# Side-chain substitutions at an antibody interface with PrtN

The target was the pyocin activator protein PrtN from Xanthomonadaceae.

Target sequence, possibly a single domain: MSEDSLETKYLRTFGAVLSAAQTARILGYKSTASLAKARARGSLPFQMFLLPKRRGWFADTVDVAAFVDSAKASSGG

Starting antibody Fv, numbered sequentially along each chain: VH: QVQLQESGPGLVKPSETLSLTCTVSGFSVSSYSVHWVRQAPGKGLEWLGVIYYGGNTAYNTPFTSRLTISVDTSKNQFSLKLSSVTAADTAVYYCARYYALSLDHWGQGTLVTVSS VL: EIVLTQSPDFQSVTPKEKVTITCRASQSVFALLHWYQQKPDQSPKLLIKHAKTLESGIPSRFSGSGSGTDFTLTINSLEAEDAATYYCQQSILSPYTFGQGTKLEIK

Structure prediction before any mutation:
């Protein structure tokens, strides 16, 4: 009964977008500031973006799930 | 259901601006990124750039001074403009939808010939 | 910029054979490596995403493997309709570059 993809689990838990804080926790960054440095350097493998009337940067939940899955797959290589 | 279709003039004169549209259906332009890719006759695929659903763009380095990608949400259309064209810009131009870090749907392509 | 190098550039193949195409990245792309098929006079079609996941509707004779820098597309028991050019693409870092392509022709 527990065969949900990571995309499905993340969408259920977080909805369509992730805050910078959520993204940092998922990816194992020490802080949102560490994530922001990676974003500013262009070293993230997904776009982060601003939303109207919201503070801070956001990521697409589907993109983050795809990246996390890709990192798991690379551990087998 | 998800469809993309490129359109524009098939012939463009050297030094002028190539202007294309990508009309989409089956998805919202405000929820998906679109990439542009071209292919010169007999050659491989060349990534040109992207417009993200937040409106930000990124362009391949050789094109940063000549390329503009934009979106018109009211028309459900993306646009590409490439200025100062030469014969080297003769190619089939594709638009493609970006989802989960890959290009899952492509338009049929439109040939643009730059004729001196 | 990440360079993707495919091998071979061209291969003439017989139906029913197993075909292997490789893609090597100039730096790690994790599993963010995708394979596209382009038949003559057609647009590219996504075959395999994220190194090994078959796109919906793609026959199971296609498979992908690898991670990091070395990737393989395999066609088990080639069919005549598989004559096409195959491209790898990475999506970890803009510009999202393609390999130079591998053309398969049927003998």

All structures and effects on binding were computed, and none was measured.

## The contacts at target Ser70 and Gln47

The first mutant carried lysine in place of L:Ala31 and serine in place of L:Leu32, both of which had rested against Ser70 (H: and L: mark the antibody's heavy and light chains; target residues have no prefix). Owing to these substitutions, the complex was predicted to weaken. No reliable pose emerged to explain why, and the starting design remained the template.

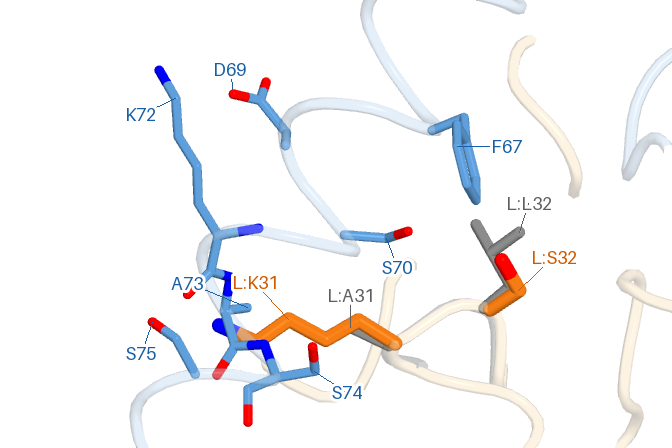
Lysine in place of L:Ala31 and serine in place of L:Leu32, overlaid on the template's pose near Ser70, with old side chains gray, new ones orange and target residues blue. The close-ups each come from a single predicted structure, whose polar contacts are dashed; only those that persist from model to model count as bonds in the text.

The next mutant had aspartate in place of H:Ser33, which had grazed Gln47, and tryptophan in place of H:Tyr52, which had packed against it. Predicted binding with this pair worsened. The antibody could not be placed with confidence, so neither the added charge nor the larger ring could be singled out.

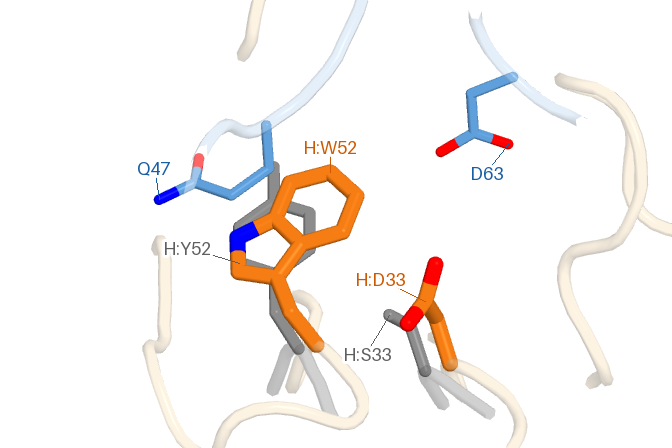
Aspartate in place of H:Ser33 and tryptophan in place of H:Tyr52, with Gln47 and Asp63.

Serine was then put in place of both H:Asn56, which had brushed Gln47 and Met48, and L:Ala31, which had lain against Ser70. The computed effect on binding was negative. Small as these substitutions were, they left the pose uncertain and the cause unresolved.

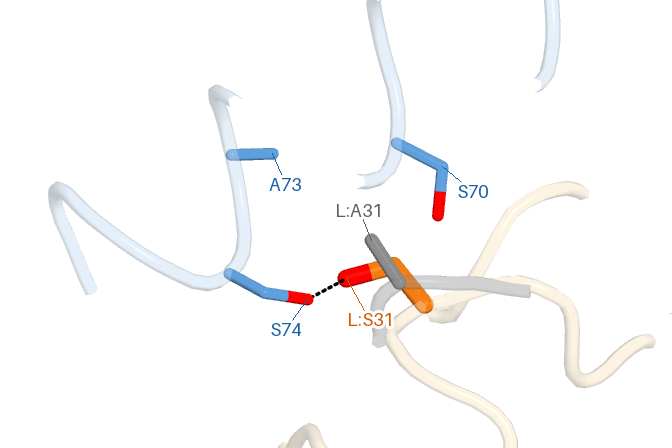
Serine in place of L:Ala31, with Ser70, Ala73 and Ser74.

## The CDR3 loops and the surface around Pro45

The fourth mutant combined threonine in place of L:Ile92, which had packed against Pro45, with tyrosine in place of L:Ser94, which had lacked a stable contact. If both substitutions were made, the antibody was expected to bind better, and this mutant became the template. L:Thr92 only skimmed Leu44 and Pro45, but L:Tyr94 reached Gln47, and H:Tyr98 gained packing and a hydrogen bond with Asp63. The long aromatic side chain plausibly extended the interface, although its contribution was not isolated.

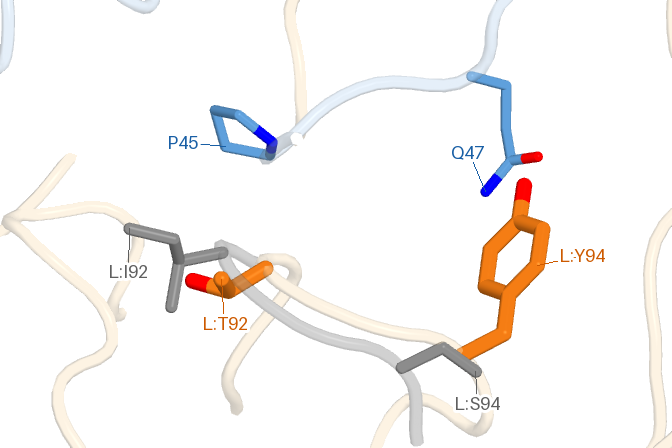
Threonine in place of L:Ile92 and tyrosine in place of L:Ser94, with Pro45 and Gln47.

Alanine in place of H:Ser102 removed a hydroxyl from a residue with no persistent target contact. With this substitution, the modelled complex stayed about as stable as before, and the template was kept. Alanine likewise found no partner, suggesting that the hydroxyl mattered little.

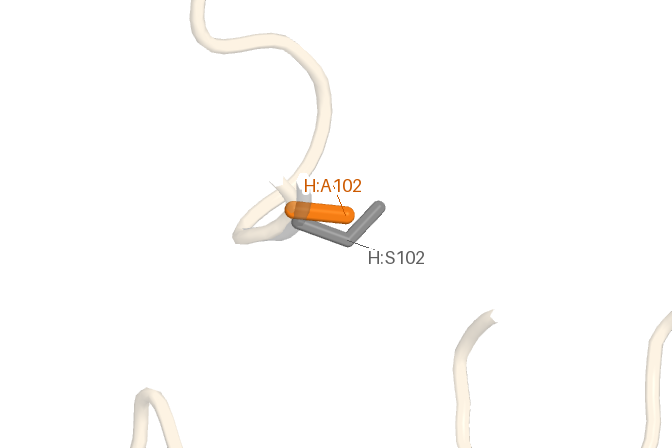
Alanine in place of H:Ser102, with no target residue near enough to be drawn.

The sixth mutant had leucine in place of L:Phe30, which had leaned on Phe67, and methionine in place of L:Thr92, which had skimmed Leu44 and Pro45. Predicted binding with these substitutions improved, and both entered the template. L:Leu30 lay along the target helix at Phe67, Ser70, Ala71 and Ser74, while L:Met92 lightly met Ser43 and Pro45. H:Leu101 gained packing with Pro45 and lost it with Asp63. Broader coverage of the helix may have helped, but the credit belonged to the pair.

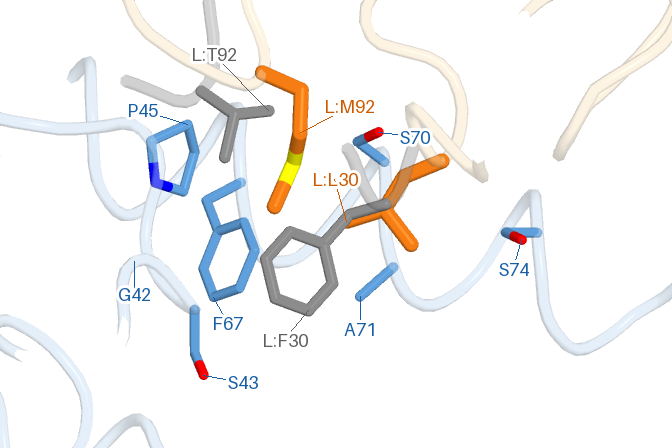
Leucine in place of L:Phe30 and methionine in place of L:Thr92, with Pro45, Phe67, Ser70 and Ser74.

## The acidic surface around Asp60 and Asp63

Lysine was next introduced in place of H:Tyr53, together with methionine in place of L:His50. The tyrosine had packed against Phe49 and hydrogen-bonded to Asp60, whereas the histidine had just reached Ala66. The predicted effect on binding was negative. The antibody adopted a different pose, in which H:Lys53 formed a salt bridge with Asp63 and L:Met50 grazed target Leu51. The new charge pair apparently did not make up for the arrangement it replaced.

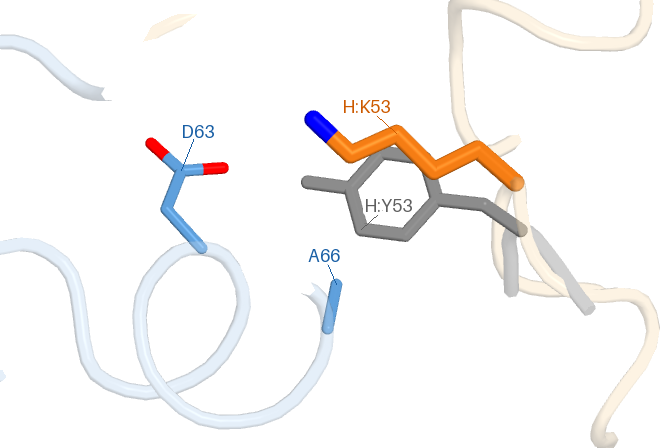
Lysine in place of H:Tyr53 near Asp63 and Ala66, with the template overlaid on the new pose.

The eighth mutant carried isoleucine in place of H:Ala100 and tyrosine in place of L:Ala31. The former alanine had lightly touched Glu7, Val62, Asp63 and Ala66, and the latter had met Ser70 through packing and a backbone hydrogen bond. If these substitutions were made, the antibody was expected to bind far worse. No dependable pose was found. Both alanines sat close to the target, so crowding at either site was a possible cause.

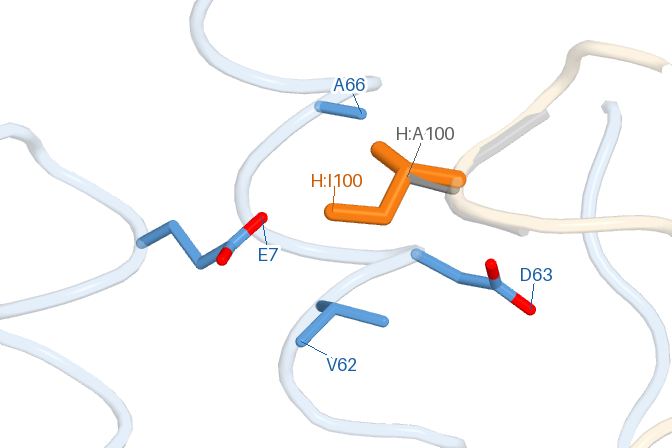
Isoleucine in place of H:Ala100, overlaid on the template's pose beside Glu7, Val62, Asp63 and Ala66.

Glutamine in place of H:Tyr52 and asparagine in place of H:Tyr53 removed two rings from CDR-H2. The first tyrosine had packed against and hydrogen-bonded to Gln47, and the second had engaged Phe49 and Asp60. After this exchange, the complex was predicted to remain about as strong, and the template was retained. H:Gln52 still rested on Gln47, while H:Asn53 kept only a marginal contact with Phe49. The rings and their hydrogen bonds therefore seemed dispensable.

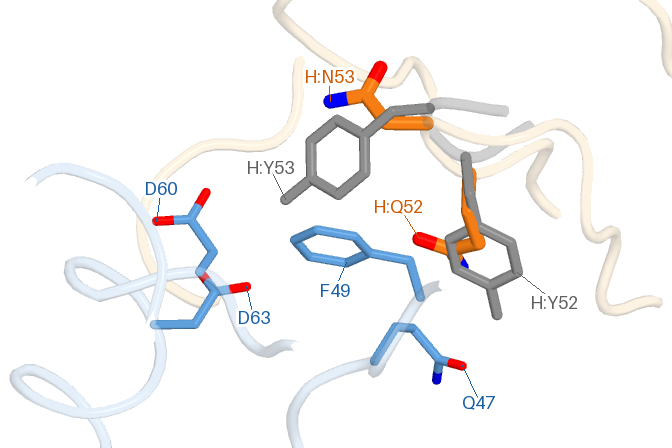
Glutamine in place of H:Tyr52 and asparagine in place of H:Tyr53, with Gln47, Phe49, Asp60 and Asp63.

## In and around the patch formed by Pro45, Ala66 and Phe67

The tenth mutant had tryptophan in place of L:Tyr96, a residue without a consistent target contact. Computed binding with tryptophan held, and the substitution was not adopted. The larger ring also made no lasting contact. H:Leu101 lost its packing against Ala66 and Phe67, and the contacts did not explain why this carried no evident cost.

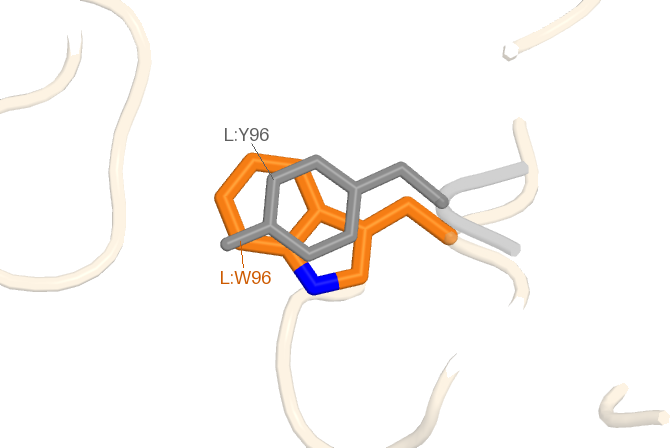
Tryptophan in place of L:Tyr96, with no target residue close enough to appear.

Isoleucine was then tried in place of H:Leu101, which had sat against Pro45, Phe46, Ala66 and Phe67. The effect on predicted binding was positive, and the mutant became the template. H:Ile101 kept Pro45, Ala66 and Phe67, but packed against Asp63 instead of Phe46. Because the two side chains are isomers, the gain probably came from shape, with branching nearer the backbone suiting this largely nonpolar patch.

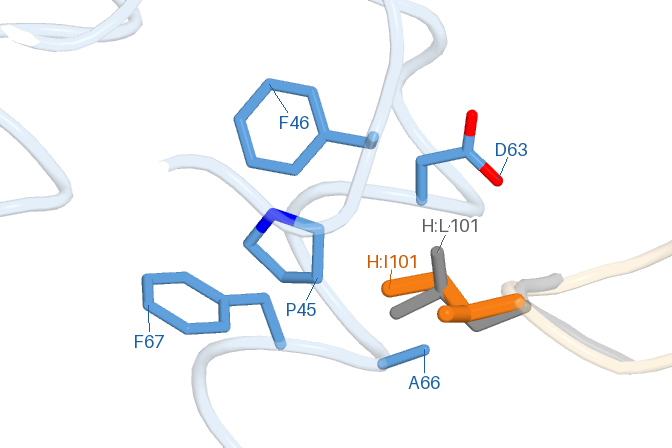
Isoleucine in place of H:Leu101, with Pro45, Phe46, Asp63, Ala66 and Phe67.

The twelfth mutant carried tyrosine in place of both L:Leu30, which had contacted Phe67, Ser70 and Ser74, and L:Met92, which by now lay against Pro45. If both tyrosines were introduced, the antibody was expected to bind about equally well, so the template stood. L:Tyr30 added Ala71, L:Tyr92 added Phe67, and L:Leu93 came to rest on Ser43. These sites seemed to have room for rings without profiting from the extra contact.

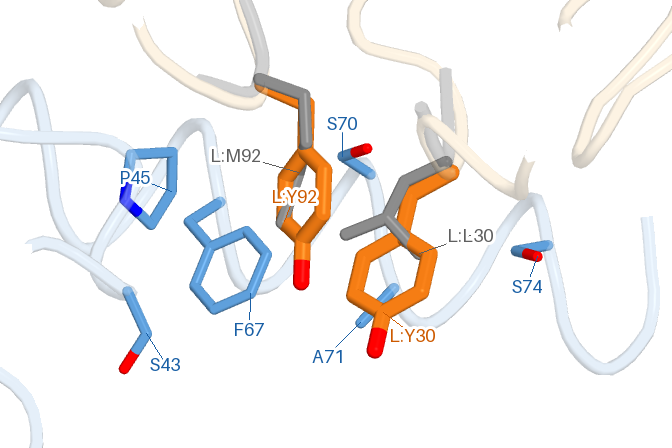
Tyrosine in place of L:Leu30 and of L:Met92, with Ser43, Pro45, Phe67, Ser70, Ala71 and Ser74.

Arginine in place of H:Ile101 altered the residue that had packed against Pro45, Asp63, Ala66 and Phe67. Owing to this substitution, the modelled complex weakened greatly, and no credible pose remained. Although Asp63 offered an opposite charge nearby, the mostly hydrophobic patch probably could not accommodate a long, charged side chain that is costly to strip of water.

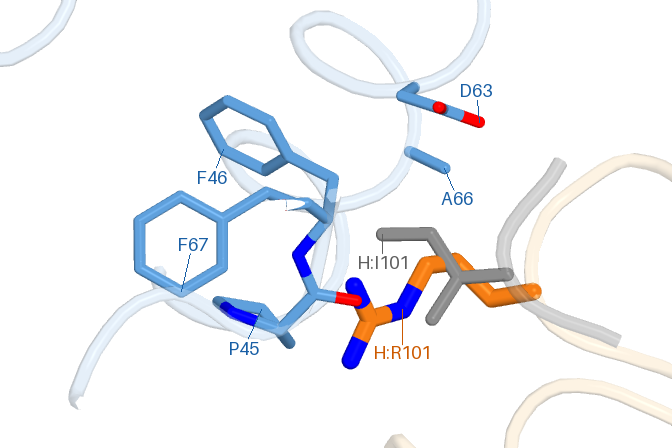
Arginine in place of H:Ile101, overlaid on the template's pose among Pro45, Phe46, Asp63, Ala66 and Phe67.

## The contacts from Glu7 to Ser70

The next mutant paired methionine in place of H:Tyr52, which had rested on Gln47, with threonine in place of H:Tyr99, which had hydrogen-bonded to Glu7 and packed against Val62. Predicted binding with this pair worsened. H:Met52 preserved the Gln47 contact, but H:Thr99 lost Glu7 and scarcely reached Val62. New hydrogen bonds joined the H:Ala100 backbone to Asp63 and L:Ser67 to the Ala73 backbone, and H:Ile101 met Phe46. Since H:52 had already tolerated glutamine, the shortening at H:99 was the likelier cause, though it was not tested alone.

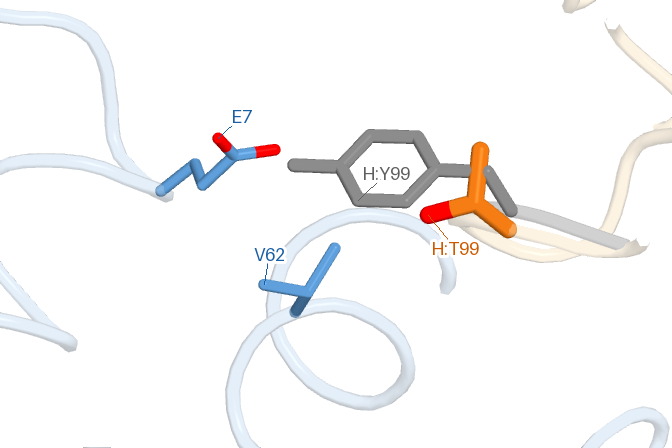
Threonine in place of H:Tyr99, with Glu7 and Val62.

Leucine was then restored in place of H:Ile101, alongside isoleucine in place of L:Ala31. The old heavy-chain residue had contacted Pro45, Asp63, Ala66 and Phe67, and the alanine had held Ser70 by packing and a backbone hydrogen bond. The computed effect on binding was strongly negative. H:Leu101 traded Pro45 and Asp63 for Phe46, while L:Ile31 lay against Ser70 and Ala73 without the hydrogen bond. New contacts from H:Tyr52 to Phe49 and Asp63, and from L:Leu93 to Ser43, did not compensate. Reversing the earlier gain at H:101 probably explained part of the loss, and the bulkier L:Ile31 may have pushed its backbone away from Ser70.

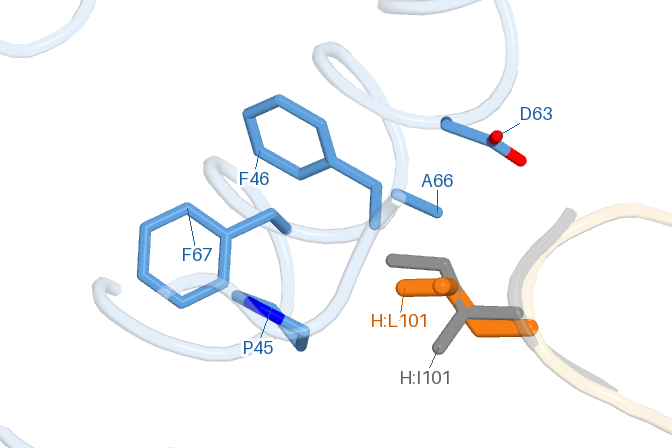
Leucine in place of H:Ile101, with Pro45, Phe46, Asp63, Ala66 and Phe67.

## The interface as a whole

The best design was the eleventh mutant, which differed from the start by H:Ile101, L:Leu30, L:Met92 and L:Tyr94. It was predicted to bind far better than the starting antibody, and its interface was modelled with moderate confidence.

Final sequence: VH: QVQLQESGPGLVKPSETLSLTCTVSGFSVSSYSVHWVRQAPGKGLEWLGVIYYGGNTAYNTPFTSRLTISVDTSKNQFSLKLSSVTAADTAVYYCARYYAISLDHWGQGTLVTVSS VL: EIVLTQSPDFQSVTPKEKVTITCRASQSVLALLHWYQQKPDQSPKLLIKHAKTLESGIPSRFSGSGSGTDFTLTINSLEAEDAATYYCQQSMLYPYTFGQGTKLEIK

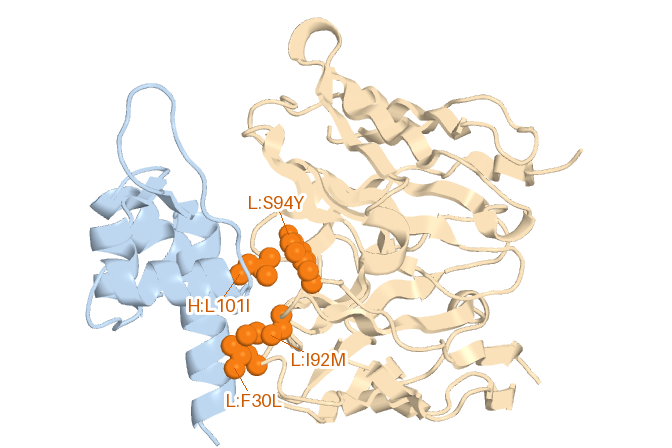
The final complex, with the target pale blue, the antibody pale orange and the side chains that differ from the start as orange spheres.

The predictions favored a branched, nonpolar side chain at H:101 against Pro45, Asp63, Ala66 and Phe67, with isoleucine ahead of leucine. Beside it, the preferred design used tyrosines to reach the target's acids, H:Tyr98 bonding to Asp63 and H:Tyr99 to Glu7 while covering Val62. On the light chain, the favored combinations placed leucine at L:30 along the helix from Phe67 to Ser74, methionine at L:92 against Pro45, and tyrosine at L:94. Paired tyrosines at L:30 and L:92 served about equally well, and H:52 and H:53 accepted neutral amides.

The predictions argued most directly against arginine at H:101. On the weaker evidence of paired substitutions, they also discouraged bulk at H:100, a short side chain at H:99 and lysine at H:53. Every mutant that replaced L:Ala31 fared worse, always in company with another substitution, so the cautious choice was to keep alanine there, with its backbone hydrogen-bonded to Ser70.